The target was a PIN domain-containing protein from Cyanobacteriota, possibly a single domain of a longer chain. Its site was mostly helical, with some loop residues, and mixed nonpolar and charged side chains.

Target sequence: MVDLYILDTDCVSLILYNQPQLIANTAKHQVAITIVTVQELFNGWVNRINDTSQINNLPQLYSKFWTTVKYLQTMEILDFTPEADHCLKQLLTNNPPLRKNRLQKDMRIGAIALSIGATVVTRNQKDFTQIPRLKIEDWTL

Starting nanobody (VHH), numbered sequentially along the chain: QVQLQESGGGLVQAGGSLRLSCAVSGITFSDYDMYWYRQAPGKQRELVAIIDTDGDTRYADSAKGRFTISRDNTKNTVYLQMDNLKPEDTAVYYCNAFKLLESYWGQGTQVTVSS

All structures and binding effects here were predicted by a model, and experiments might show otherwise.

At the start, the nanobody's CDR3 lay across the target's helices. D33 and Y35 of CDR1 met target R123, while D52, D54 and D56 of CDR2 formed salt bridges with target K126. Binder R58 paired with target D138 and joined binder L47 and I50 against target L141. Each mutant was made from the best design so far, called the template.

The double mutation Y35F/L101Y was computed to be roughly neutral, and the template stayed as it was. Without its hydroxyl, binder residue 35 exchanged a hydrogen bond to target R123 for contact with target L14. The new CDR3 tyrosine kept a backbone hydrogen bond to target Y17 but lost those to S13 and R48, and binder D52 lost its salt bridge. The two mutations may have mattered little, or may have cancelled.

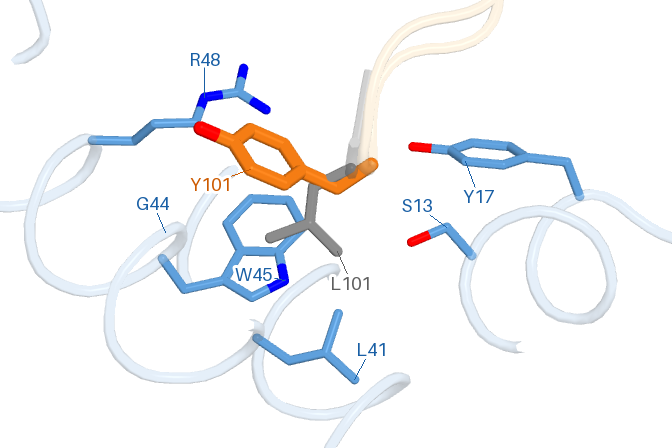
L101Y is shown with the old side chain in gray, the new one in orange, and target residues including S13, Y17 and R48 in blue. Here and below, any dashes link polar atoms that lie close in one sampled model; the text goes by what most predictions agree on, which may be fewer bonds.

I50K/F98I was computed to be strongly unfavorable. Binder I50 had rested on target L141, and F98 of CDR3 on target S13, L14 and R123, but the mutant could not be placed reliably. A charge beside a leucine or the loss of a broad ring could each have been responsible.

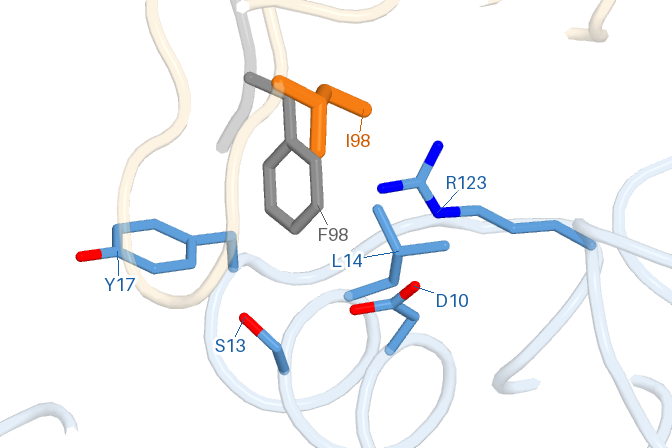
F98I is shown with target S13, L14 and R123.

L101V was computed to be favorable and entered the template. Like leucine, valine lay against target G44 and W45 and made a backbone hydrogen bond to R48. The backbone bond to target S13 passed to binder L100, which left target T9, while binder N96 and F98 gained contacts with target N18. The shorter side chain may have let the loop settle differently.

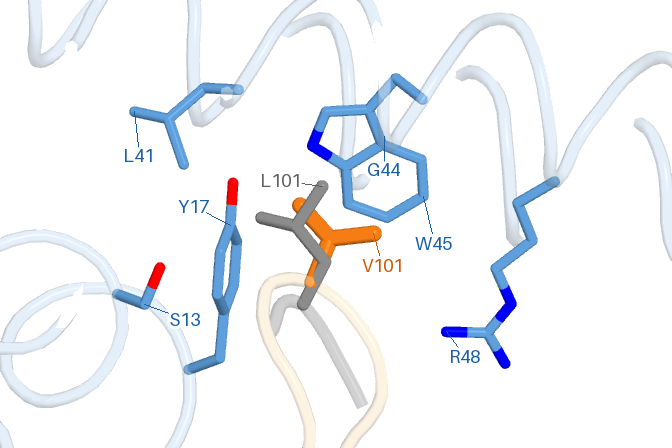
L101V is shown among target Y17, G44, W45 and R48.

In CDR2, D56G was computed to be highly unfavorable. It removed a carboxylate that had paired with target K126, and no dependable binding mode emerged. The charge pair was probably important, although glycine could also have loosened the loop.

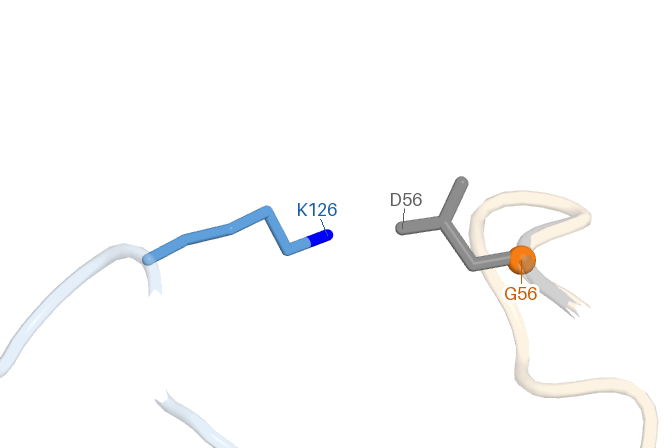
D56G is overlaid on the template's pose beside target K126.

The computed effect of N96H, in CDR3, was unfavorable. Asparagine had hydrogen-bonded to target N18, whereas histidine only grazed target L14. Binder F98 and S103 also lost their contacts with N18. The bulkier ring seemed to shift the loop, at a cost that new contacts, such as binder Y37 with target Q19, did not repay.

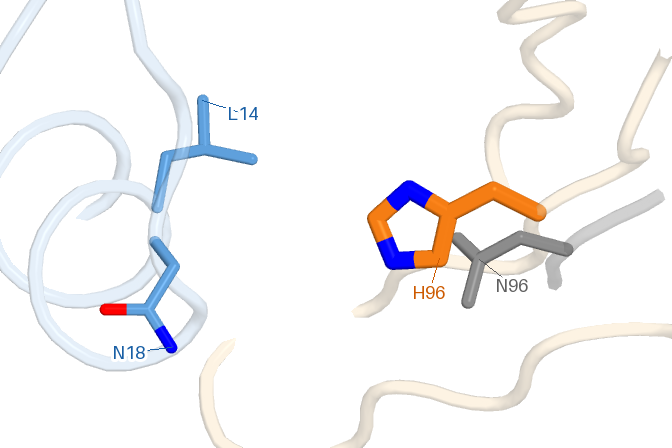
N96H is shown with target L14 and N18.

F98G was also computed to be unfavorable. The phenyl ring had covered target S13, L14 and N18, while glycine made no lasting contact. With no side chain there, this stretch of helix was presumably left uncovered.

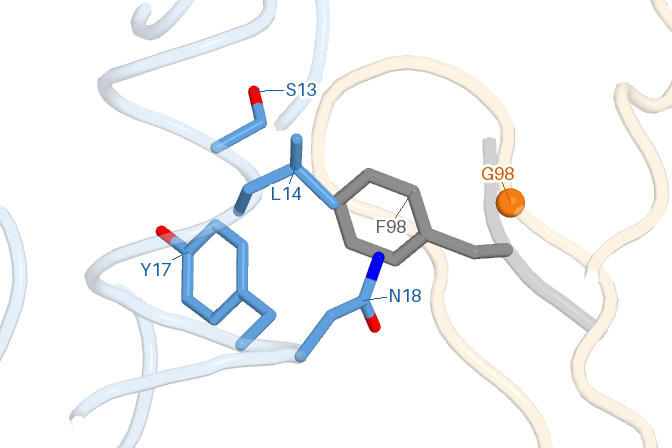
F98G is shown against target S13, L14, Y17 and N18.

On its own, Y35F was computed to be favorable, and it joined V101 in the template. The CDR1 ring stayed against target L14 and gave up its hydrogen bond to R123, while binder D33 came near the like-charged target D10. A partly buried hydroxyl must pay for the water it sheds, and this one may not have done so. In hindsight, L101Y might have masked a benefit in the first mutant, though that template differed.

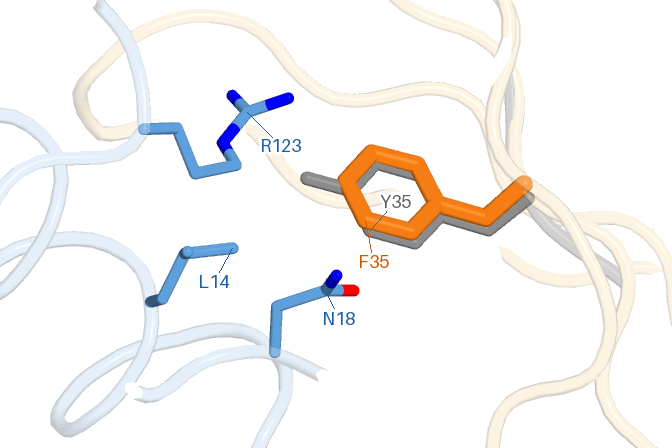
Y35F is shown with target L14, N18 and R123.

The CDR3 pair L100F/V101L was computed to be favorable, giving a template with F35, F100 and L101. Where L100 had offered a backbone hydrogen bond to target S13, phenylalanine spread over target T9, S13, E40 and L41 and bonded through its backbone to R48. The restored L101 lay on target G44 and W45, with backbone bonds to S13 and Y17. Binder E102 gained a salt bridge with target R48, and binder D33 escaped target D10, although hydrogen bonds to target N18 were lost. Since valine had outperformed leucine beside L100, the preference at position 101 appeared to depend on its surroundings, and the gain belonged to the pair.

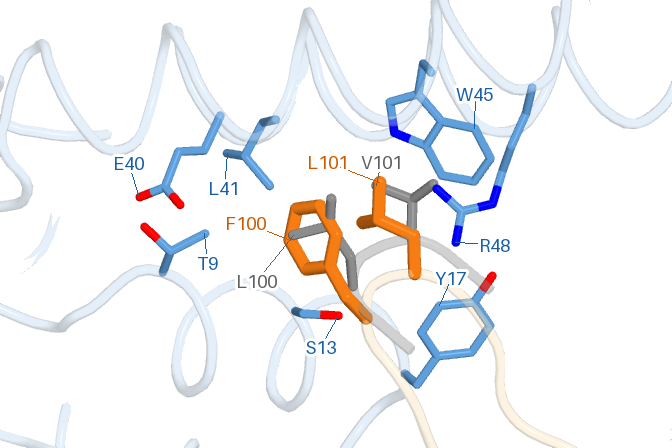
L100F/V101L is shown among target T9, S13, Y17, E40, L41, W45 and R48.

Swapping those residues, as F100L/L101F, was computed to be strongly unfavorable. Leucine at position 100 still touched target T9 and S13 but no longer reached E40 or L41. Phenylalanine at 101 contacted target L41, G44 and W45, and binder D33 again approached target D10. The loop's composition was unchanged, so the placement of the ring evidently mattered.

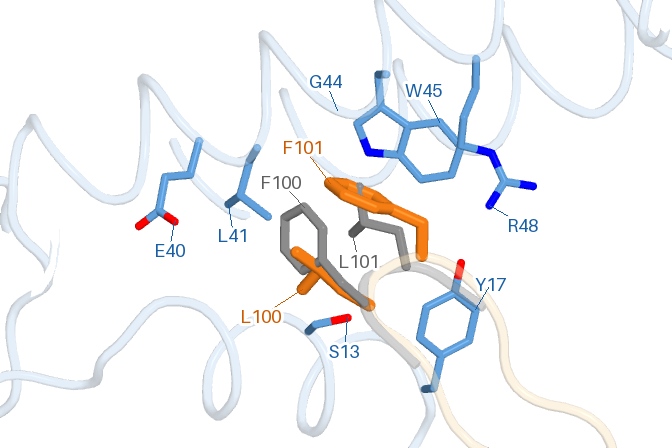
F100L/L101F is shown with target S13, E40, L41, G44 and W45.

For F98E, the computed effect was heavily unfavorable. Phenylalanine had lain across target S13, L14 and Y17, but glutamate scarcely reached L14, and binder F35 lost that contact too. A carboxylate was probably a poor match for this largely nonpolar patch, even though binder D52 regained its salt bridge with target K126.

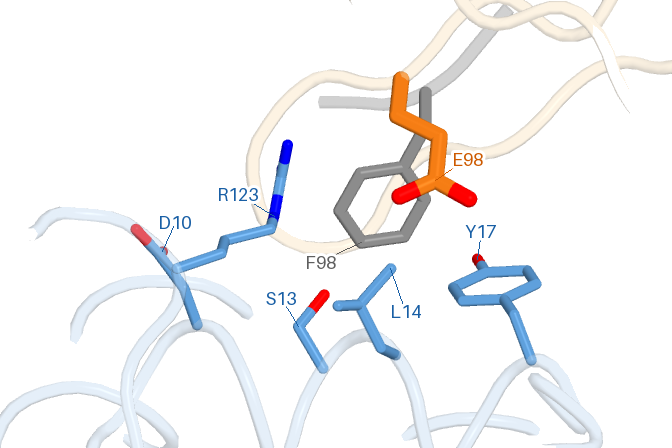
F98E is shown near target D10, S13, L14 and Y17.

L101M was computed to be very unfavorable. Methionine preserved the backbone bonds to target S13 and Y17 and the contact with W45, and touched L41 in place of G44. Its flexibility may have carried a cost, but such small contact changes did not explain so large an effect.

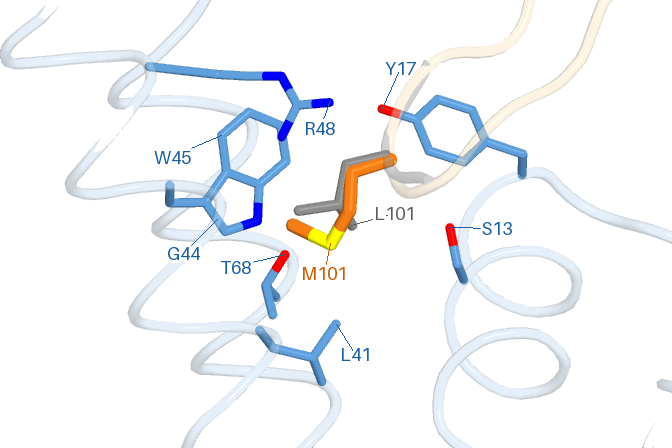
L101M is shown with target S13, Y17, L41, G44 and W45.

Enlarging the neighboring ring by F100W was computed to be strongly unfavorable. Tryptophan touched the same target residues, T9, S13, E40 and L41, but the backbone hydrogen bond to target R48 disappeared. The larger indole may have displaced the backbone without reaching any new partner.

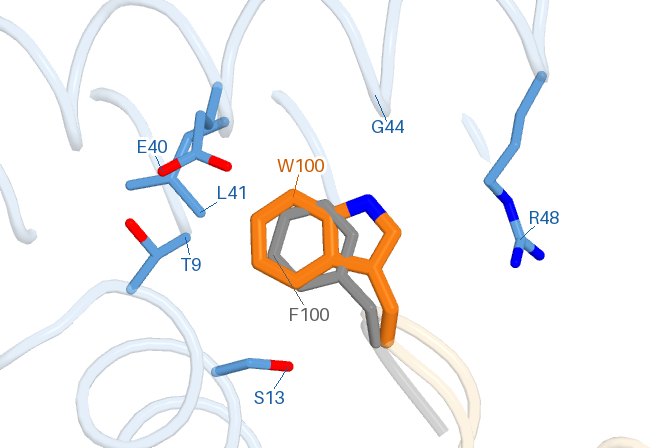
F100W is shown among target T9, S13, E40, L41 and R48.

F98L had a highly unfavorable computed effect. With the ring removed from target S13, L14 and Y17, the nanobody's position became uncertain. Because leucine is also nonpolar, the result suggested that this position needed the size or flat face of phenylalanine as well.

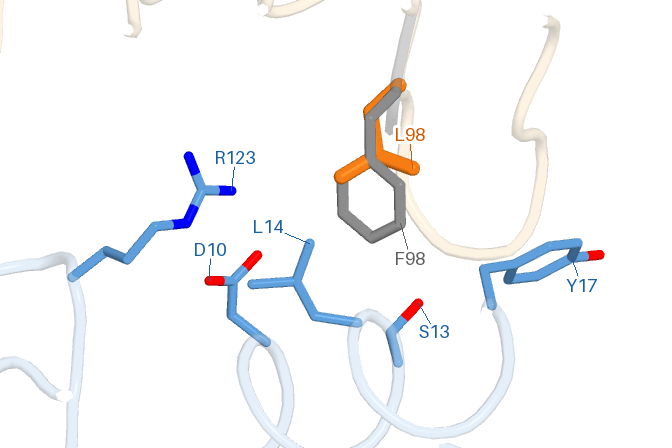
F98L is overlaid on the template's pose near target S13, L14 and Y17.

E102M, in CDR3, was computed to be unfavorable. Methionine still lay against target R48 but could not form glutamate's salt bridge, which implied that the charge contributed more than contact alone.

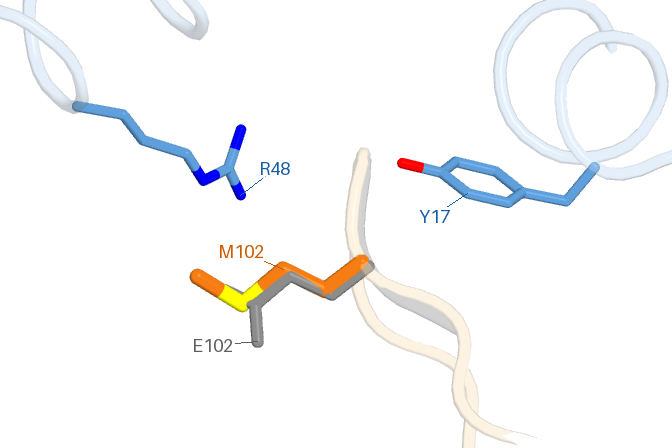
E102M is shown with target Y17 and R48.

The reversion F35Y was computed to be strongly unfavorable. Tyrosine recovered the hydrogen bond to target R123 but lost contact with target L14. Together with the earlier Y35F mutant, this suggested that a plain nonpolar ring suited the position better than one with a hydrogen-bonding tip.

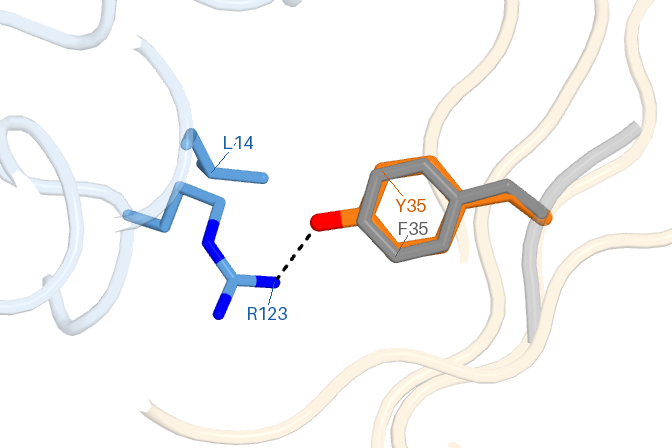
F35Y is shown with target L14 and R123.

The computed effect of L101S was severely unfavorable. Leucine had covered target G44 and W45 while its backbone bonded to S13 and Y17, and with serine no reliable complex was predicted. A glycine in a helix leaves a shallow hollow, which a small polar side chain would probably fill poorly.

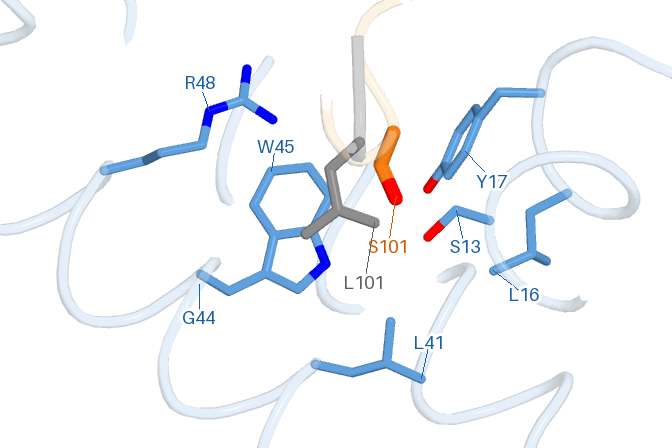
L101S is overlaid on the template's pose among target S13, Y17, G44 and W45.

The best design overall was therefore Y35F/L100F, with position 101 back at its original leucine. It was computed to be far more favorable than the start, and its interface was predicted with confidence.

Final nanobody sequence: QVQLQESGGGLVQAGGSLRLSCAVSGITFSDYDMFWYRQAPGKQRELVAIIDTDGDTRYADSAKGRFTISRDNTKNTVYLQMDNLKPEDTAVYYCNAFKFLESYWGQGTQVTVSS

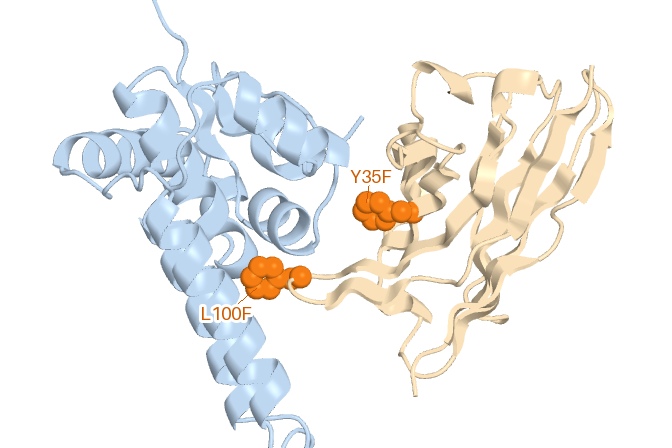
The final complex is shown with the target in pale blue, the binder in pale orange, and side chains that differ from the start as orange spheres.

For this target, the predictions favored a closely fitted nonpolar core on the binder: F35 against target L14, F98 across target S13, L14 and Y17, and F100 reaching target T9, E40 and L41. Over target G44 and W45 they favored a branched aliphatic residue at position 101, which was leucine when F100 lay beside it. Around this core they favored complementary charges, notably binder D56 with target K126 and binder E102 with target R48. Binder D33, D54 and R58 also formed salt bridges, but were never mutated. The predictions argued against a hydroxyl on ring 35, histidine at 96, loss of the ring at 98, tryptophan at 100, methionine or serine at 101, exchanging residues 100 and 101, and removing the acids at 56 or 102.